User: A lone tyrosine sits among many acidic residues at a mostly helical site on cytochrome C from Methylococcaceae. What does a nanobody need to bind there?

Target: MFKKILLAGFFFALAGTVTPSHAEVDEDFMQTVEDTHKSLASNLATQTTENAVTDAKLLEGYFAEIEAFFVKKPDAQDGVDWSKKSRELVSQIITTLAANDFEGAQKAHAELGRTCKDCHRKYNDD

Starting nanobody: DVQLVESGGGLVQPGGSLRLSCAASESISSNSALAWYRQGPGEQRELVAVISPAGRIIYADSVKGRFTISRDNAKNMVYLLMSNLRPEDTAVYYCNRFGRSPWGQGTQVTVSS

Predicted starting complex, target first:
């Protein structure tokens, strides 16, 4: 019985030795999220699939950071819920892009925009 | 308005290397995403590399393992180190705040024997 692979742990440690550097969720970070969301809109409209997939993957990481921010924030369960919904919508965008379903991807992208607005209505720090 | 100016392009032989530079007119937050794009004649701009918040980097599959994006916040610079260049890497290269206007003039990279 191999030791559940101390080697696999070492490889993951090499990839995972990045100290957990999470972005501060500040105004510049949120501007980056908005820019990426707009970039995705453009790439969906022109059916530039590889660029759209990259945009969606970036958004996935951004909403993971936003969720982590809200999990630590007192009395912010709705922010957690909005962040989780956003991650689900990004996952749906990635899935529909893989299926060449641009209409489905555009619908999920639009709903993501509405979810962002709902969260900002309550948690606009600036 | 932040202005981004590309430089470092030129003519290079297959297998060669180039380092592209992008100078920003003012400091850009480390929470801003910065990207290199390229555009061949008659083609749409292709995303080449992104450096994003928390230092996350994504490369296009076509350049992965050959290109390296980096930033130097103290100098307001973003770089693209290109190695093992191929003729299909020939394009105008743009540095940009992730698709935001305005776009710079770009810098021409030509890979030819």
């Amino acid at each position: 019985m191999f030791k559940k692979i101390l080697l696999a742990g070492f490889f993951f440690a090499l990839a995972g030795t990045v100290t957990p550097s999470h972005a501060e969720v500040d105004e510049d970070f949120m501007q980056t999220v908005e820019d990426t969301h707009k970039s995705l809109a453009s790439n969906l409209a022109t059916q530039t699939t590889e660029n759209a997939v990259t945009d969606a993957k970036l958004l996935e990481g951004y909403f993971a950071e936003i969720e982590a921010f809200f999990v630590k924030k007192p009395d912010a369960q709705d922010g957690v819920d909005w962040s989780k919904k956003s991650r689900e919508l990004v996952s749906q965008i990635i899935t529909t892009l893989a299926a060449n379903d641009f209409e489905g991807a555009q619908k999920a992208h639009a709903e993501l925009g509405r979810t962002c607005k709902d969260c900002h209505r309550k948690y606009n720090d600036d | 308005d932040v202005q981004l100016v590309e430089s470092g392009g030129g003519l290079v032989q297959p297998g060669g290397s180039l380092r592209l530079s992008c100078a920003a007119s003012e400091s850009i937050s480390s929470n801003s995403a910065l990207a290199w794009y390229r555009q061949g004649p008659g083609e749409q701009r292709e995303l080449v590399a992104v450096i994003s918040p928390a230092g996350r980097i994504i490369y296009a599959d076509s350049v992965k393992g050959r290109f390296t994006i980096s930033r130097d916040n103290a100098k307001n610079m973003v770089y693209l180190l290109m190695s093992n260049l191929r003729p299909e890497d020939t394009a105008v290269y743009y540095c940009n705040r992730f698709g935001r206007s305005p776009w710079g003039q770009g810098t021409q990279v030509t890979v030819s024997s």

Reply: The structures and outcomes discussed here all come from computation, not experiment. Numbering runs sequentially along each chain, with no antibody scheme.

Initially, the binder's CDR1 meets the target around Asp26 and Asp28, and CDR2 lies against Phe29, Leu58 and that tyrosine, Tyr62. CDR3 reaches the target's Asp35, Thr36 and Ser39.

User: If S52G+F98Y were built, would it beat the starting design at binding?

Reply: Most likely yes, by the prediction, so both mutations carry forward. In CDR3, Tyr98 keeps the phenylalanine's contacts with target Thr36, Ser39 and Leu58, and its hydroxyl adds a hydrogen bond to Asp55. In CDR2, Gly52 gives up the serine's contact with target Tyr62. The new bond is a plausible cause, though the two mutations come together and either could contribute.

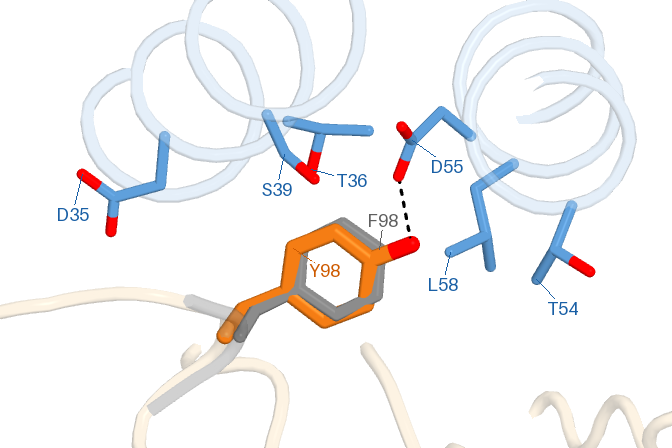
F98Y, with the old side chain gray, the new one orange and target residues, including Asp55 and Leu58, blue. Throughout, dashed lines are the polar contacts of just the one model drawn; the text counts only contacts that most of the models share.

User: Consider G99T. Does it raise, lower or preserve binding?

Reply: It raises predicted binding and joins the best design so far. Binder Gly99 has no steady partner, whereas threonine rests against target Ser39, probably filling unused space. Elsewhere, binder Arg56 settles against target Gly61, and the framework loses hydrogen bonds to target Thr48 and Asn51. Binder Glu46 also stops crowding the like-charged target Glu50, which may help.

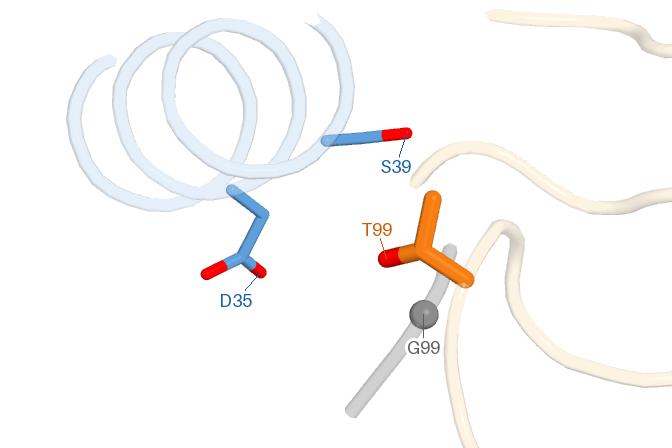
G99T beside target Asp35 and Ser39.

User: Does S29T+Y98N make the association less stable?

Reply: Yes, far less stable in the model, so neither is kept. Binder Thr29 retains the hydrogen bond to target Asp28 but loses the serine's packing there. Binder Asn98 touches target Asp35 and bonds to Thr36, abandoning Asp55 and Leu58. Asparagine seems too short to stand in for tyrosine, although S29T may share the blame.

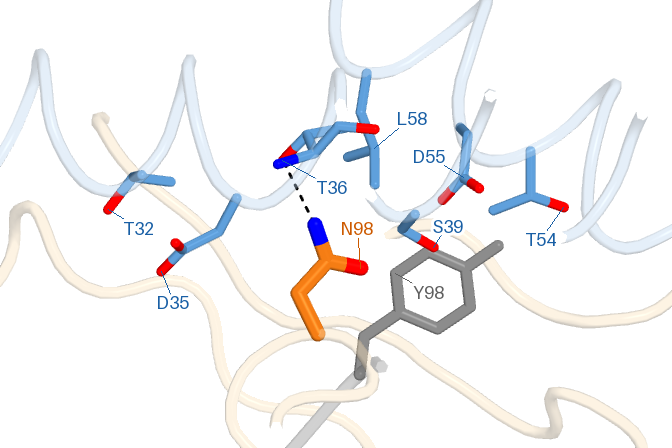
Y98N among target Asp35, Thr36, Asp55 and Leu58.

User: I'm deciding whether to order R100K. Does it bind better or worse than the best design so far?

Reply: Neither; it is predicted to be about the same, and the binder keeps Arg100. Both arginine and lysine form a salt bridge with target Asp35, suggesting that the positive charge matters more than the group carrying it.

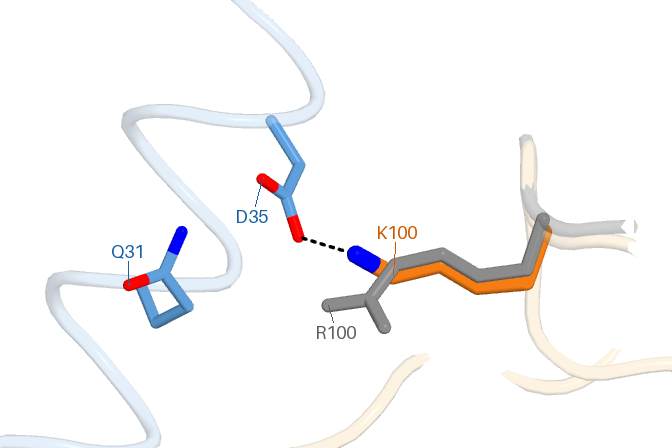
R100K near target Gln31 and Asp35.

User: After P53V+Y98F, does binding go down?

Reply: Yes, computed binding falls steeply, and the variant is set aside. Binder Val53 touches the same target residues as proline: Phe29, Thr32 and Tyr62. Binder Phe98 lies against target Asp35, Thr36, Ser39 and Leu58, but has no hydroxyl to offer Asp55. That missing bond could explain the drop, as could the loss of proline's rigidity in CDR2.

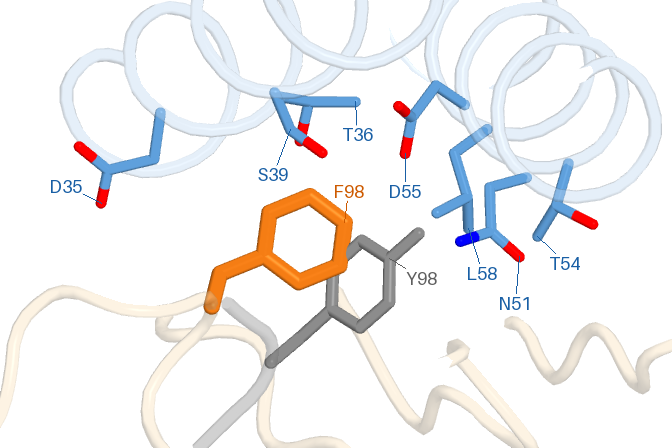
Y98F with target Thr36, Ser39, Asp55 and Leu58.

User: I'm curious whether R56L+R100K leaves the target bound more firmly.

Reply: Yes, more firmly in the prediction, making this the best design so far. Binder Leu56 keeps arginine's contact with target Gly61 and adds Tyr62, while nearby binder Ala54 gains a contact with target Glu65. The binder's Lys100 preserves the salt bridge. Since R100K alone changes little, leucine probably supplies the gain: a compact hydrophobic group suits the surface formed by a glycine beside an aromatic ring.

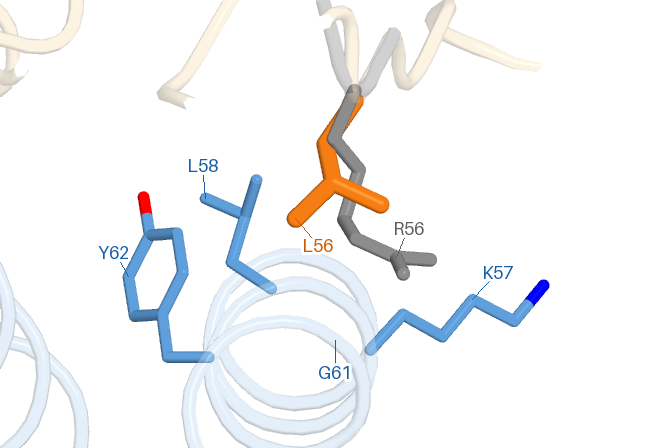
R56L beside target Gly61 and Tyr62.

User: Assuming L34M were built, would it beat that design?

Reply: Probably not; they are expected to be even, so it is not adopted. Neither leucine nor methionine at this CDR1 position makes lasting contact with the target, and the swap preserves hydrophobic character.

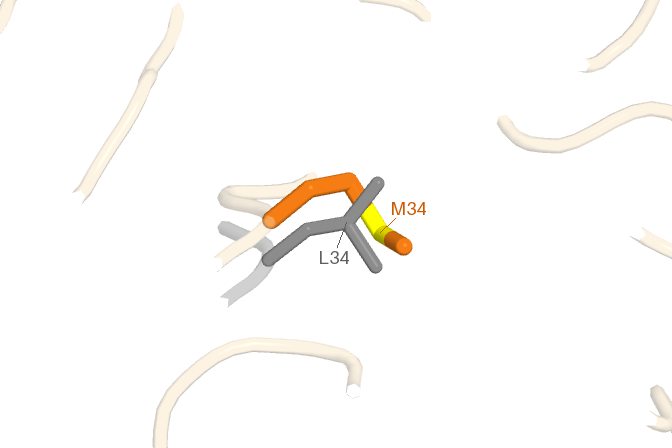
L34M in the binder, with no target residue close enough to draw.

User: Take A54G+I58V. Is binding raised, lowered or preserved?

Reply: Lowered, according to the model, so both are left behind. Binder Ala54 rests on target Glu65, whereas glycine only grazes Ser21 and Ala23. Binder Val58 still meets target Thr54, Lys57 and Leu58, as isoleucine does. Each mutation removes a carbon from CDR2, and glycine adds flexibility, so thinner packing or a looser loop could be responsible.

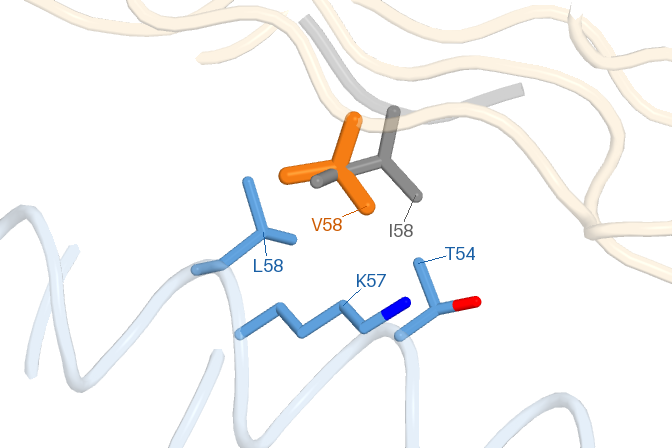
I58V against target Thr54, Lys57 and Leu58.

User: Does N31I destabilize the complex?

Reply: Yes, the modelled complex is much less stable, and Asn31 stays. This binder asparagine hydrogen-bonds to target Asp26 and the backbone of Glu24, nestles against Asp28 and Phe29, and bonds through its own backbone to Thr32. Isoleucine, with no polar side-chain atoms, merely brushes Asp28. Binder Ser29 also loses target Asp28, and binder Pro53 loses target Thr32, so the asparagine appears to hold its neighbours in place.

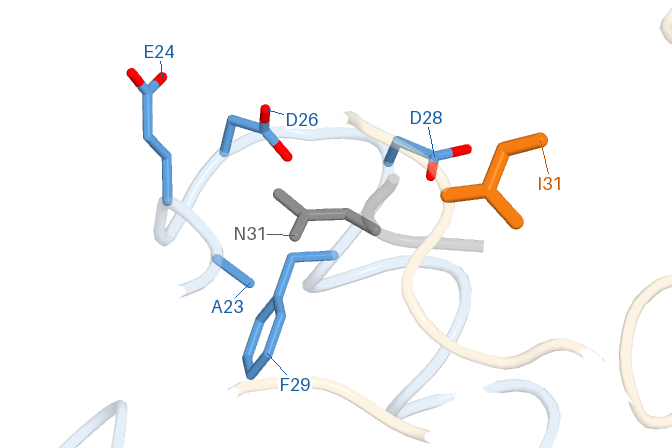
N31I near target Glu24, Asp26, Asp28 and Phe29.

User: If I order N31T, should I expect better or worse binding than the best design so far?

Reply: Far worse; predicted binding drops sharply, so it is not taken up. Binder Thr31 only skims target His22, Asp28 and Phe29. The asparagine's hydrogen bonds vanish, along with the same neighbouring contacts. Polarity alone is apparently insufficient, and this spot probably needs the reach and geometry of the amide.

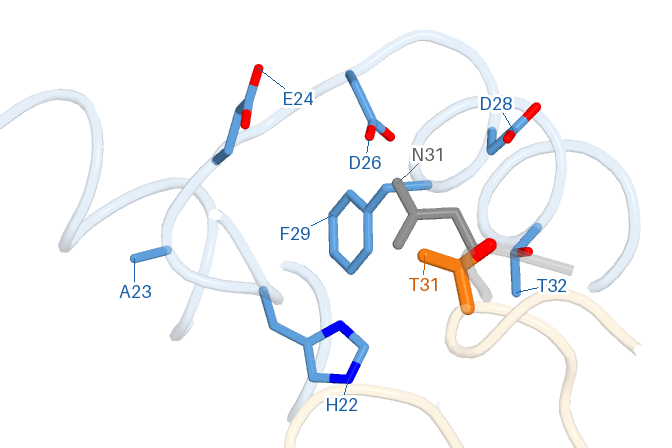
N31T near target His22, Asp26, Asp28 and Phe29.

User: With P53Q+L56H, is binding going down?

Reply: Yes, a long way down in the prediction, and the pair is discarded. Binder Pro53 and Leu56 together cover target Phe29, Thr32, Gly61 and Tyr62. The variant cannot be placed reliably on the target, so its contacts are unknown. More polar side chains may suit this aromatic patch poorly, but the two effects cannot be separated.

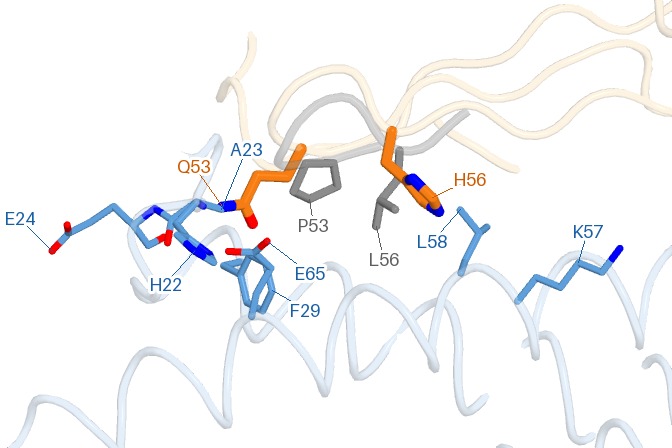
P53Q+L56H laid onto the earlier design's pose, near target Phe29, Leu58 and Glu65.

User: Would L34M+S101G hold the target more firmly than the best design so far?

Reply: No, about as firmly by the computation, so nothing changes. Binder positions 34 and 101 have no stable contact with the target before or after, which fits the level result.

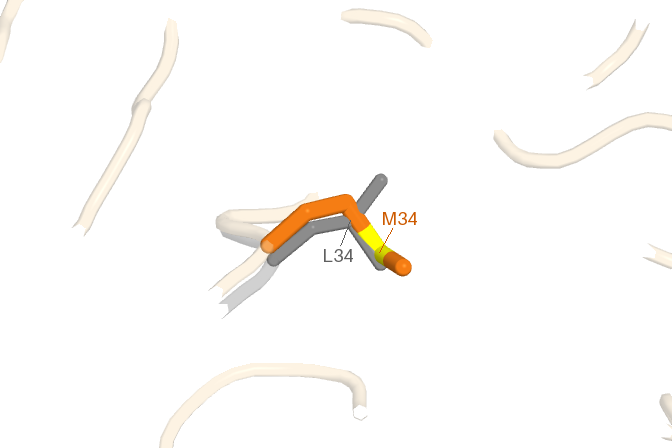
L34M, with no target residue near enough to show.

User: Suppose S32I+L34M were made. Would it come out ahead?

Reply: Probably not; the model has it even with the best design so far, which stands. Binder Ser32 just grazes target Thr32, while isoleucine leans on Asp28, and binder Met34 again has no steady partner. A hydrophobic group against a charged residue may simply offer little.

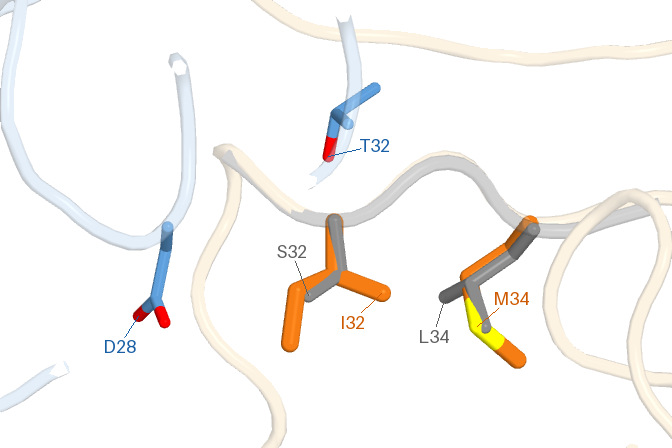
S32I+L34M with target Asp28 and Thr32.

User: Consider L56Y. Does binding rise, fall or hold?

Reply: It is predicted to fall, so leucine remains. Binder Tyr56 touches target Gly61 but loses leucine's contact with Tyr62. The long, flat ring presumably fits this surface less well than a shorter, branched side chain.

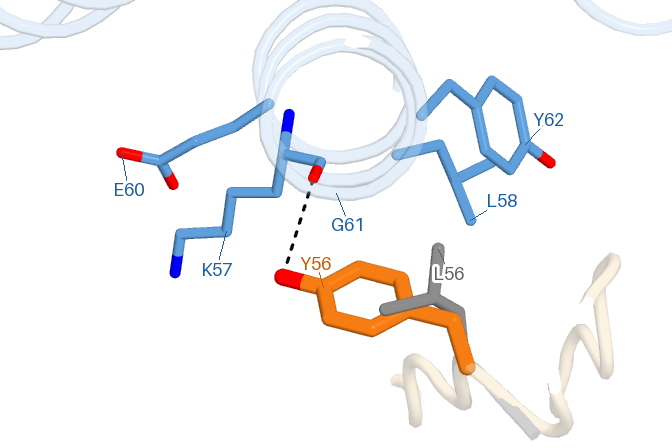
L56Y beside target Gly61 and Tyr62.

User: Is the association less stable with Y98I?

Reply: Yes, computed stability is far lower, and tyrosine is retained. Binder Ile98 touches target Asp35, giving up both the Asp55 hydrogen bond and the Leu58 contact. Binder Ala54 also leaves target Glu65, and new bonds from the framework backbone to target Asn51 apparently fail to compensate. As a single mutation, this ties the loss to position 98, in line with the other variants that remove the tyrosine.

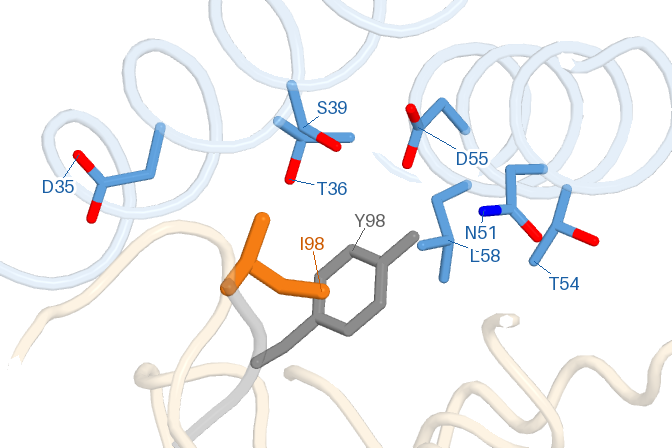
Y98I among target Asp35, Asp55 and Leu58.

User: I'm weighing an order for I57T+I58V. Is its binding better or worse?

Reply: Neither; it is expected to be about the same, and is not carried forward. Binder position 57 has no steady partner either way, and Val58 keeps the contacts with target Thr54, Lys57 and Leu58. Binder Thr99 slips off target Ser39 at no evident cost, which the contacts do not explain. Valine's acceptability here hints that glycine is the costlier part of A54G+I58V.

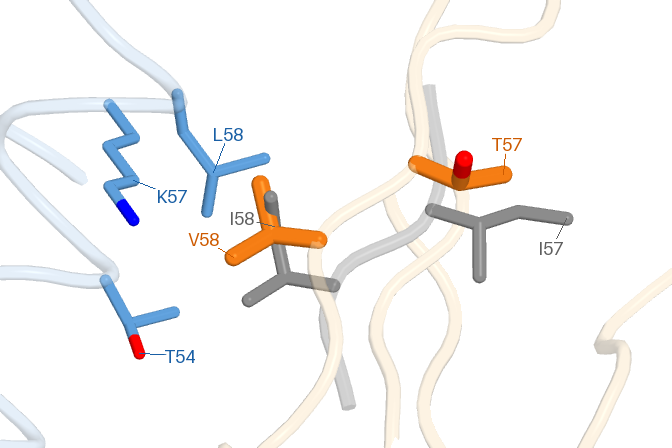
I57T+I58V by target Thr54, Lys57 and Leu58.

User: Which design is best overall?

Reply: The one carrying S52G+R56L+F98Y+G99T+R100K. It is predicted to bind far better than the start, and its interface is modelled with confidence.

Final nanobody: DVQLVESGGGLVQPGGSLRLSCAASESISSNSALAWYRQGPGEQRELVAVIGPAGLIIYADSVKGRFTISRDNAKNMVYLLMSNLRPEDTAVYYCNRYTKSPWGQGTQVTVSS

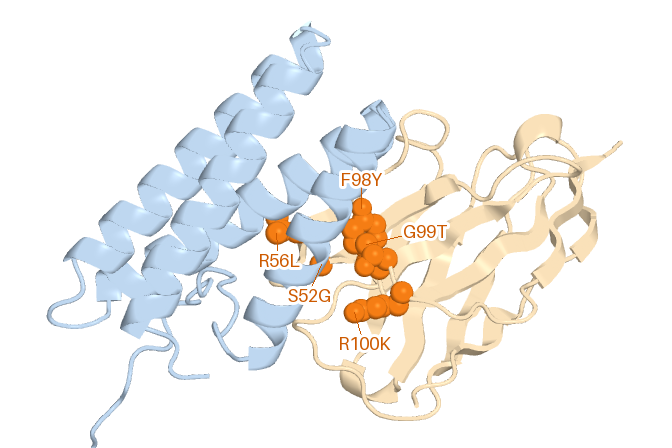
The whole final complex, with the target pale blue, the binder pale orange and side chains that differ from the start as orange spheres.

User: So what does this target want from a binder?

Reply: The predictions favor two precise polar anchors. One is binder Asn31, bonding to target Glu24, Asp26 and Thr32. The other is binder Tyr98, with its ring on target Leu58 and its hydroxyl at Asp55. Beside that tyrosine, they favor threonine over glycine at 99, and either lysine or arginine at 100 to pair with target Asp35.

In CDR2 they favor compact nonpolar side chains. Binder Pro53 and Leu56 flank target Tyr62, binder Ala54 meets target Glu65, and isoleucine, or probably valine, at binder position 58 covers target Thr54, Lys57 and Leu58.

They argue against replacing either anchor, putting tyrosine at 56, making 53 and 56 polar together, or trimming 54 and 58 together. The mutations tried at binder positions 32, 34, 57 and 101 make little predicted difference.